The target was a bacterial RidA family protein.

Target sequence: MSQGVRVKDTLYISGQFSHDMQGEFIGAGDIERQTQQTLDNLDRVLAGFGAERSNLAYVEIYLTDVQAHFEPCVALFKRYVGAHRPAGSLIGVTGLASPEQLVEISAIAHLN

Starting antibody Fv: VH: QITLKESGPTLVKPTQTLTLTCTVSGFDVKYHDIHWIRQPPGKALEWLGVILVYGDTKYNAAFMSRLTITKDNSKNQVVLTMNNMDPVDTATYYCAREDLWLSFIDYWGQGTLVTVSS VL: DIQMTQSPSSLSASVGDRVTITCKASQDIDFNVAWYQQKPGKAPKLLIYDTSSRATGVPDRFSGSGYGTDFTFTISSLQPEDIATYFCQQDDGYISTFGQGTKLEIK

Co-folded model of the target and the binder:
């Protein structure tokens, strides 16, 4: 599974979650740290394709506890995209691949 | 219950500084953008500015030289400061919450009338 | 800044009438329009967001449509409690602009 696949001008970006550059999980129990690390990882994948956050067309945000984590997660995402308004969904799930994982973000971007 | 309430002086003299406080309940100002809007008597709504989740601000260009919005997350309060008041600034002042996901103003305070006169 | 030009500035209609109010944006704003109702002495209340979506608890006689620069707000069958001033608003992510309002009265 790659971090992303480019097909013509469209980028398909795999679900990002809270790992550092060494692959270590970051921010157990801390939705704000996990969300920020997830967004940093998303931004890094975009940059690797010569894209930026304004190229995001569609995002999916997965949360294991929507009631507890909706506000802090979405507030960080909103700051990340600024005035840019991608389409998206926020989805509650019973679990994610890592046992401490609270959030995952997948995306589709368009280079024009 | 989501509420916002504006408080501060109702009468201000020309050249003085207006300070209004928006106190919110039922949500955390830490996670929401808060707008200030005013309405002169019998006239249209005028957007003044917004303080964003992490403290950045945007202001209406017509007011930005006189306008400061700040917030205190621990008190659940947002403060509007407007310098050099003039009789044309007589208006009802509202604070209002922006919905976090859909980015539209969903809740308004009741407003406070501020009269500027000698 | 984006200008929102609302028309008419006032309107008089009978109970049961279909009422239409328009807003024109000075530039393309996609679907980023909201409509508010303001009763005398009260704060505005959100009716419609993203052009056509009704806010929670808003009766289905209120609707909106449009795209780009031309937007329409409709009351399908006017009720006595609908006496108010109606405002459109655009939101460009940070900067917000209101139309000048339409005062609606019952004949």
């Amino acid at each position: 599974m790659s971090q992303g696949v480019r097909v013509k001008d469209t980028l398909y970006i795999s679900g990002q979650f809270s790992h550092d550059m060494q692959g270590e999980f970051i921010g157990a129990g801390d939705i704000e740290r996990q969300t920020q690390q997830t967004l940093d990882n998303l931004d890094r994948v975009l940059a690797g394709f010569g894209a930026e956050r304004s190229n995001l067309a569609y995002v999916e945000i997965y949360l294991t506890d929507v009631q507890a984590h909706f506000e802090p997660c979405v507030a960080l995402f909103k700051r990340y995209v600024g005035a840019h308004r991608p389409a998206g969904s926020l989805i509650g799930v019973t679990g994610l691949a890592s046992p401490e994982q609270l959030v995952e973000i997948s995306a589709i971007a368009h280079l024009n | 219950q989501i509420t916002l309430k504006e408080s501060g002086p109702t009468l201000v003299k020309p050249t003085q500084t207006l300070t209004l406080t928006c106190t919110v309940s039922g949500f955390d100002v830490k996670y929401h953008d808060i707008h200030w809007i005013r309405q002169p008597p019998g006239k249209a709504l005028e957007w003044l500015g917004v303080i964003l989740v992490y403290g950045d601000t945007k202001y209406n260009a017509a007011f930005m030289s006189r306008l400061t919005i700040t917030k205190d997350n621990s008190k659940n309060q947002v403060v509007l400061t407007m310098n050099n008041m003039d009789p044309v600034d007589t208006a009802t002042y509202y604070c209002a919450r922006e919905d976090l996901w859909l980015s539209f103003i969903d809740y308004w305070g009741q407003g406070t009338l501020v009269t500027v006169s000698s | 800044d984006i200008q929102m030009t609302q028309s008419p500035s006032s309107l008089s209609a009978s109970v049961g009438d279909r009422v239409t109010i328009t807003c024109k944006a000075s530039q393309d704003i996609d679907f980023n329009v909201a409509w508010y109702q303001q009763k005398p002495g009260k704060a505005p209340k959100l009716l419609i967001y993203d052009t056509s979506s009704r806010a929670t608890g808003v009766p289905d006689r209120f609707s909106g449509s449009g795209y780009g620069t031309d937007f329409t707000f409709t009351i399908s069958s006017l009720q006595p409690e609908d006496i108010a001033t109606y405002f459109c608003q655009q939101d460009d992510g940070y900067i917000s602009t209101f139309g000048q309002g339409t005062k609606l009265e019952i004949k």

All structures and binding outcomes described here were predicted by computation, and none was measured.

## Round 1: H:Y31H and L:D50Q

The first round paired H:Y31H with L:D50Q (H: and L: mark the heavy and light chains, each numbered sequentially; target residues have no prefix). H:Y31, in CDR-H1, had hydrogen-bonded to E32 and rested against E71 and P72, while L:D50, in CDR-L2, had no stable contact.

The modelled interface deteriorated sharply. The antibody could no longer be placed reliably, and the starting design remained the incumbent. Losing the tyrosine's contacts was the likelier cause, though the substitutions were not separated.

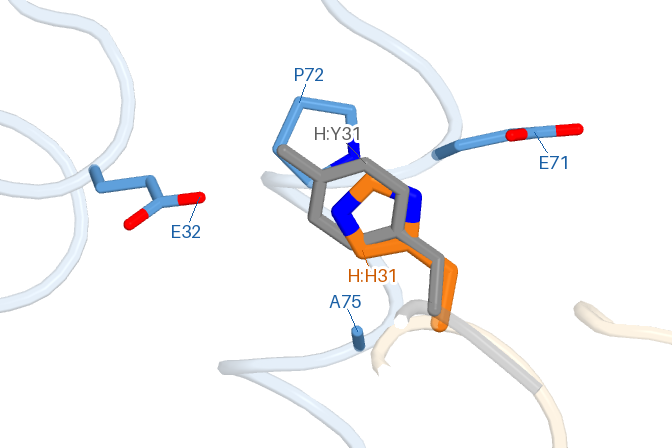
H:Y31H with E32, E71, P72 and A75, showing the old side chain in gray, the new one in orange and target residues in blue. Each close-up shows one of several predicted models, with close polar atoms joined by dashes; the text counts only contacts that most of the models share.

## Round 2: H:L100E and L:Y94G

H:L100E replaced a CDR-H3 leucine that lay against helical residues E71, V74 and A75, and L:Y94G removed a CDR-L3 ring that touched A83.

The result was a large deterioration, with no dependable binding geometry. A carboxylate probably suited neither the nonpolar V74 and A75 nor the acidic E71, but the missing tyrosine could also have mattered.

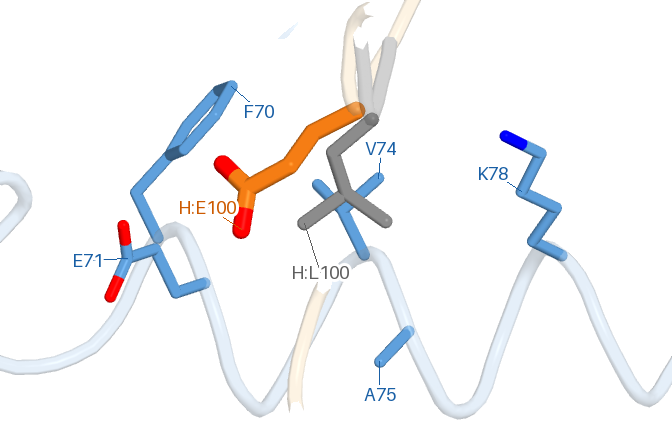
H:L100E with F70, E71, V74, A75 and K78.

## Round 3: H:Y31N and H:Y54F

Two tyrosines changed together. H:Y31N altered the contact with E32, E71 and P72, and H:Y54F took the hydroxyl from a CDR-H2 residue that leaned on L76 and R79.

Again the modelled interface deteriorated severely, leaving the complex too uncertain to read. As in round 1, a smaller residue may have failed to fill the place of H:Y31, although H:Y54F could have shared the blame.

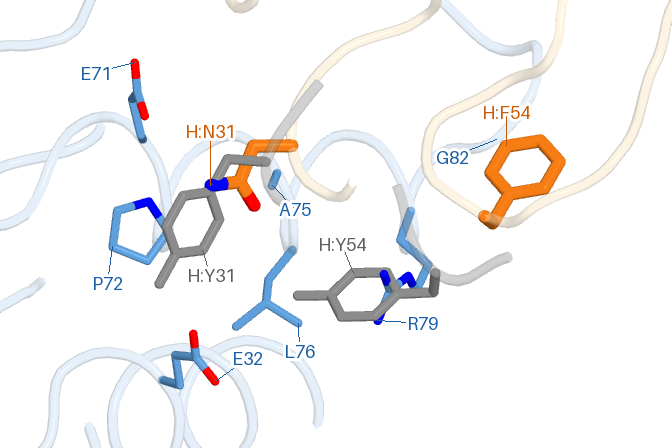
H:Y31N and H:Y54F with E32, E71, P72, A75, L76, R79 and G82.

## Round 4: H:V53S and L:N32G

H:V53S changed a CDR-H2 valine packed against A75, and L:N32G removed a CDR-L1 side chain hydrogen-bonded to R85.

The modelled interface improved, and this variant became the incumbent. H:S53 only grazed A75 and L:G32 held no lasting contact, but L:F31 now lay against R85. Glycine may have let its neighbour settle there, though neither substitution could be credited alone.

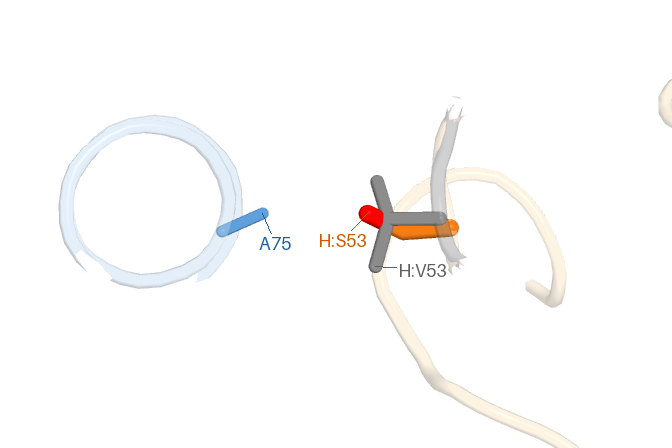
H:V53S beside A75.

## Round 5: H:D33Y

H:D33Y put an aromatic ring in place of the CDR-H1 aspartate that formed a salt bridge with K78.

A steep deterioration of the modelled interface followed. H:Y33 found no stable partner, and the antibody shifted, losing the hydrogen bond from H:H32 to E71, the packing of H:L100 against A75 and the hydrogen bond from L:Y94 to the A83 backbone. A compact acid paired with K78 apparently helped hold the whole arrangement in place.

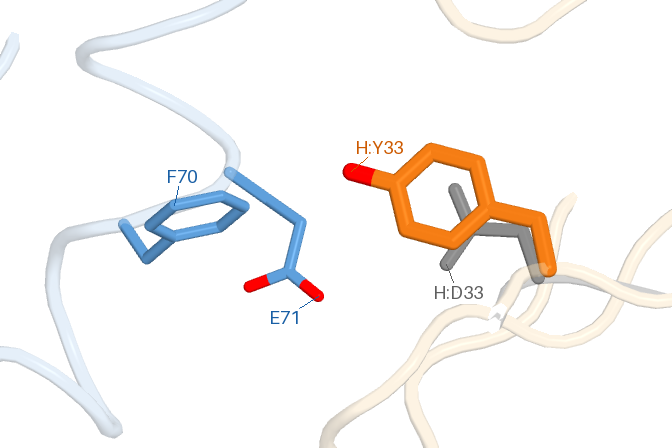
H:D33Y with F70 and E71, the old binder laid onto the new pose.

## Round 6: H:Y54M

In the incumbent, H:Y54 rested against R79. H:Y54M exchanged its ring for a flexible thioether chain.

The modelled interface deteriorated, even though H:M54 still reached R79 and H:S103 gained contact with R85. A flat ring probably offered the arginine a better surface than methionine did.

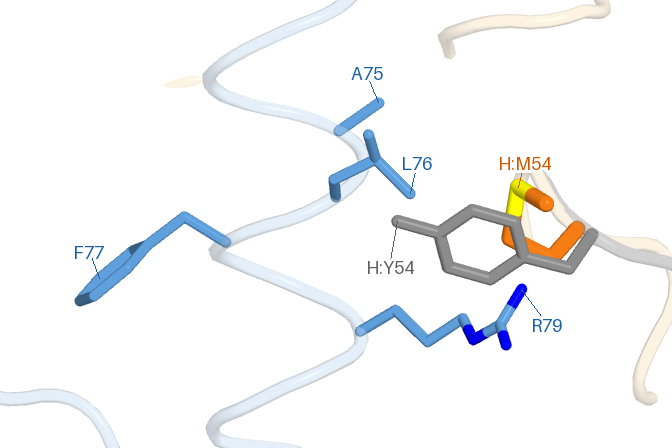
H:Y54M with A75, L76, F77 and R79.

## Round 7: H:H32Y

The single substitution H:H32Y enlarged a CDR-H1 residue that hydrogen-bonded to E71.

This improved the modelled interface and was carried forward. H:Y32 kept the bond and also packed against E71, while H:Y31 lost its hydrogen bond to E32. The larger ring seemed to repay that loss by covering the glutamate while still supplying a donor.

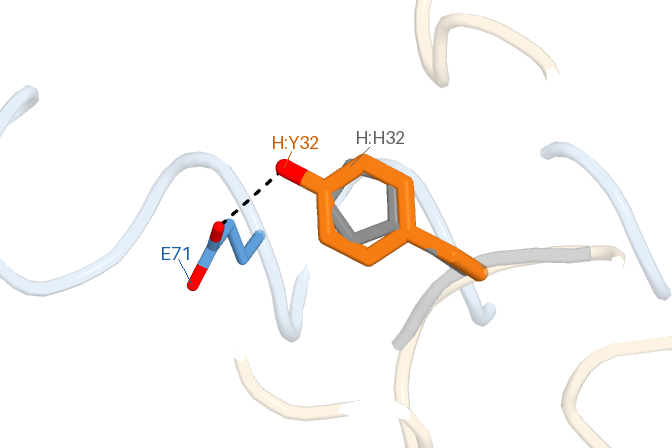
H:H32Y beside E71.

## Round 8: H:Y31R

H:Y31R placed a positive charge where the tyrosine now covered E71, P72 and A75.

The modelled interface deteriorated greatly. H:R31 touched the same residues and formed a salt bridge with E32, but H:K30 lost its own bridge to that glutamate. The arginine thus appeared to trade one ion pair for another while giving up a ring that fitted the helix.

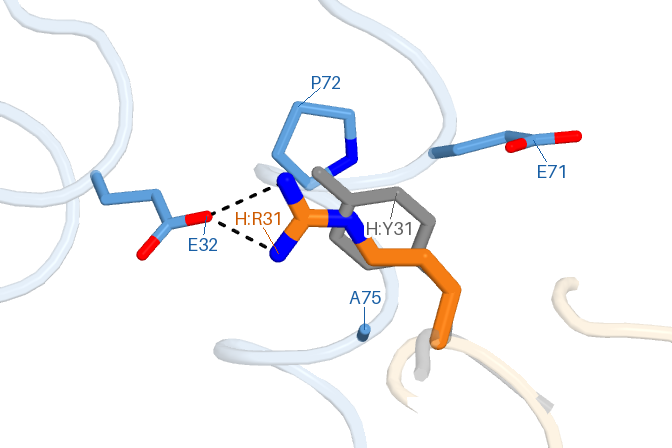
H:Y31R with E32, E71, P72 and A75.

## Round 9: H:L102Y

H:L102Y introduced a tyrosine at a CDR-H3 position that had no persistent contact with the target.

The modelled interface was essentially unchanged, and the incumbent stayed. H:Y102 did not engage the target either, which suggested that this side chain lay outside the binding surface.

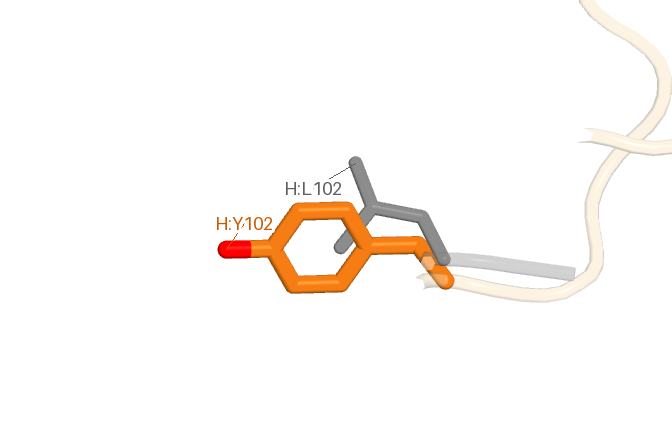
H:L102Y, with no target residue near enough to draw.

## Round 10: H:L102Y and L:D91T

H:L102Y was next combined with L:D91T in CDR-L3. Neither original residue held a stable contact in the incumbent, although L:D91 had made a backbone hydrogen bond to R85 in the starting design.

There was no appreciable change in the modelled interface, and the pair was set aside. H:Y102 brushed K78 and L:T91 brushed R85, presumably too lightly to matter.

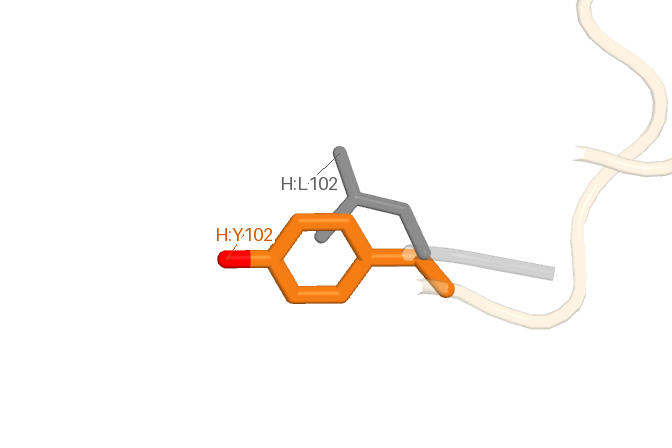
H:L102Y, with no target residue within drawing distance.

## Round 11: H:L102Y and L:F31N

This time H:L102Y, at the noncontacting leucine, came with L:F31N, which replaced the CDR-L1 phenylalanine lying against R85.

The modelled interface held about level, so neither substitution was kept. H:Y102 stayed clear of the target and L:N31 took over the packing against R85, suggesting that this contact did not require a ring.

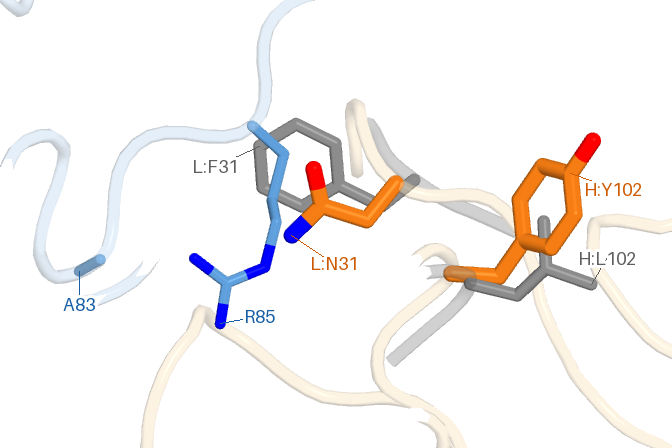
L:F31N and H:L102Y with A83 and R85.

## Round 12: L:F31N and L:D91T

L:F31N and L:D91T were then made together. Of the old residues, L:F31 had touched R85 and L:D91 had no regular partner.

The pair improved the modelled interface and gave a new incumbent. Neither L:N31 nor L:T91 touched the target consistently, so the contacts did not explain the gain. Each had made little difference alongside H:L102Y, and the benefit may have depended on having both.

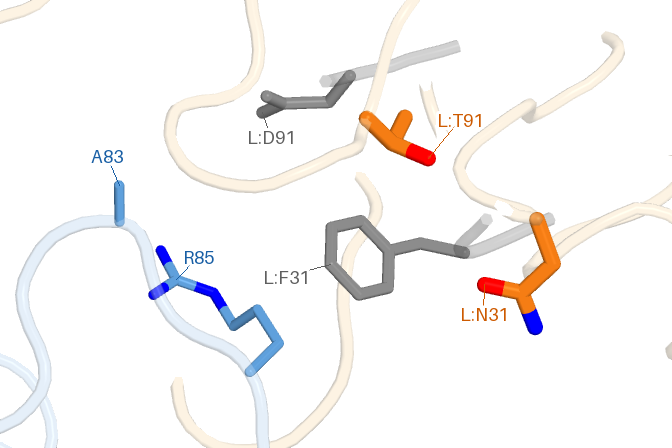
L:F31N and L:D91T with A83 and R85.

## Round 13: H:Y31W and L:G93S

H:Y31W enlarged the ring over E71, P72 and A75. L:G93S added a side chain to a CDR-L3 glycine that made a backbone hydrogen bond to R85.

The modelled interface deteriorated. H:W31 kept the tyrosine's packing and extended it to E32, whereas L:S93 lost hold of R85. Serine may have disfavored a backbone shape open to glycine, or the indole may have fitted less well; the round could not distinguish these causes.

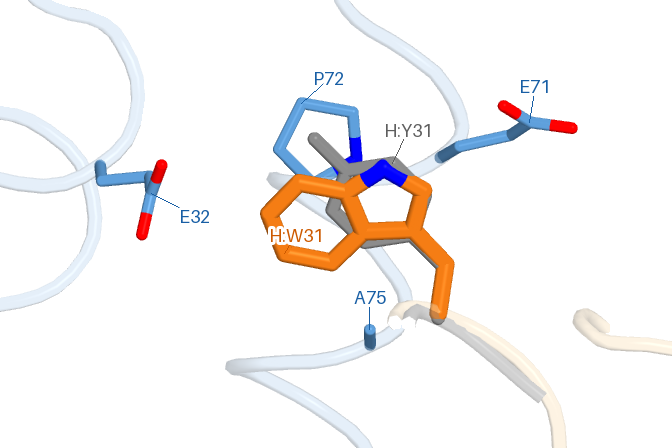
H:Y31W with E32, E71, P72 and A75.

## Round 14: H:S103N and L:T51A

H:S103N lengthened a CDR-H3 residue that only skimmed R85, and L:T51A trimmed a CDR-L2 residue with no sustained contact.

The modelled interface neither improved nor deteriorated noticeably, and the incumbent stood. H:N103 packed against R85, while L:A51 remained off the target. Extra contact with that arginine seemed to be worth little.

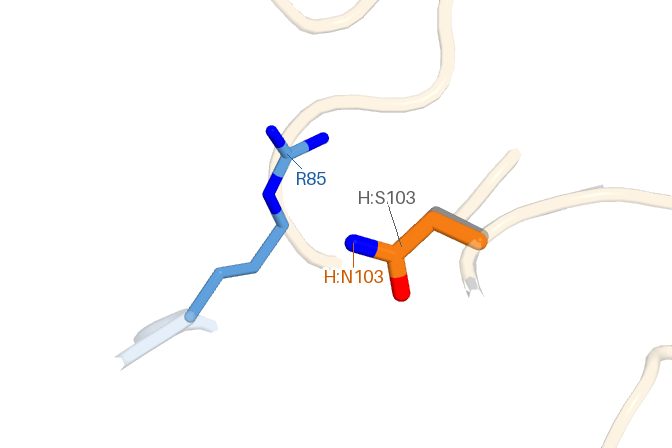
H:S103N beside R85.

## Round 15: L:T51A and L:Y94E

L:T51A, at the noncontacting threonine, was paired with L:Y94E, which replaced the ring covering loop residues G82 and A83.

With these substitutions the modelled interface deteriorated. L:E94 still met both residues and H:S103 gained a hydrogen bond to R85, but the backbone bond between L:G93 and R85 disappeared. Since L:T51A had been tolerated in round 14, the glutamate was the likelier cause, perhaps because its charge found no complement in glycine and alanine.

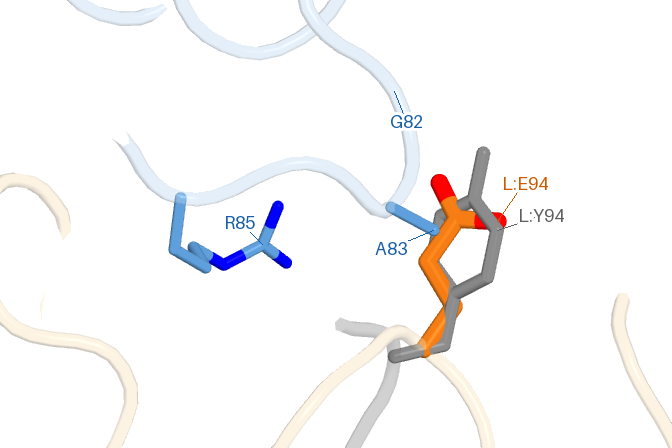
L:Y94E with G82, A83 and R85.

## Round 16: H:Y32K and H:L100V

H:Y32K replaced the tyrosine that both bonded to and covered E71. H:L100V shortened the leucine seated against F70, E71, V74 and A75.

The modelled interface deteriorated by a wide margin. H:K32 formed a salt bridge with E71 and H:Y31 regained its hydrogen bond to E32, but neither new residue packed against E71, and H:W101 lost contact with L90. The polar gains apparently could not offset the lost packing, though each substitution's share was unresolved.

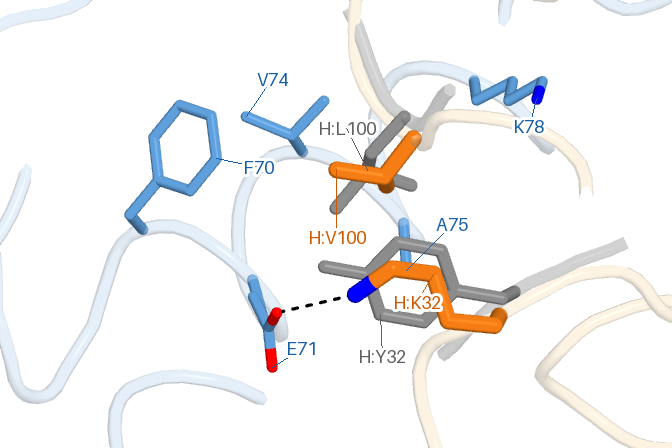
H:L100V and H:Y32K with F70, E71, V74, A75 and K78.

## The final design

The incumbent from round 12 was the best design overall, carrying H:H32Y, H:V53S, L:F31N, L:N32G and L:D91T. Its modelled interface was greatly improved over the start and was predicted with confidence.

Final sequences: VH: QITLKESGPTLVKPTQTLTLTCTVSGFDVKYYDIHWIRQPPGKALEWLGVILSYGDTKYNAAFMSRLTITKDNSKNQVVLTMNNMDPVDTATYYCAREDLWLSFIDYWGQGTLVTVSS VL: DIQMTQSPSSLSASVGDRVTITCKASQDIDNGVAWYQQKPGKAPKLLIYDTSSRATGVPDRFSGSGYGTDFTFTISSLQPEDIATYFCQQTDGYISTFGQGTKLEIK

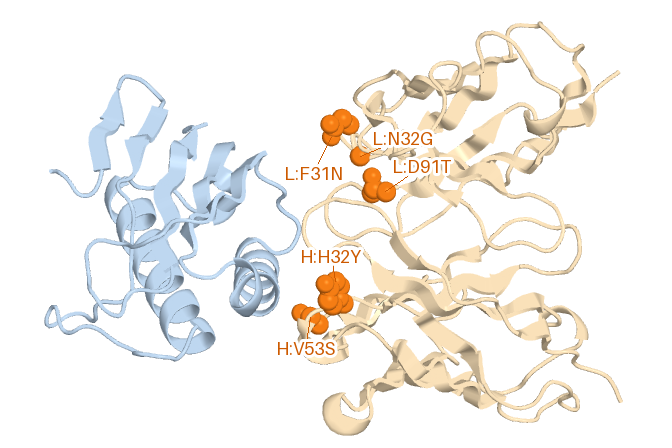
The whole final complex, with the target in pale blue, the binder in pale orange and side chains that differ from the start as orange spheres.

## What the predictions favored

On the target's helical surface, the predictions favored aromatic and nonpolar packing: tyrosine at H:31 over E71, P72 and A75, tyrosine at H:32 against E71, tyrosine at H:54 against R79, and leucine at H:100 across F70, E71, V74 and A75. H:W101 extended this patch to strand residues I61, G88, S89 and L90. Charge pairs accompanied it, with H:D33 and H:E98 meeting K78 and H:K30 meeting E32, while H:D99 added a backbone hydrogen bond to K78. H:K30, H:E98, H:D99 and H:W101 were never varied, so their importance was inferred from contacts alone.

At the target's loop, the favored light chain had tyrosine at L:94 over G82 and A83, and glycine at L:93 for a backbone bond to R85. Small or neutral polar residues suited L:31, L:32, L:91 and H:53 in the combinations tried, and substitutions at H:102 and H:103 made little difference.

The predictions argued against putting a bulky ring in place of H:D33 or replacing the contacting tyrosines and, less directly, against shortening or charging H:L100 or adding a side chain at L:93. Above all, they favored keeping well-fitted rings over exchanging them for new salt bridges to E32 or E71.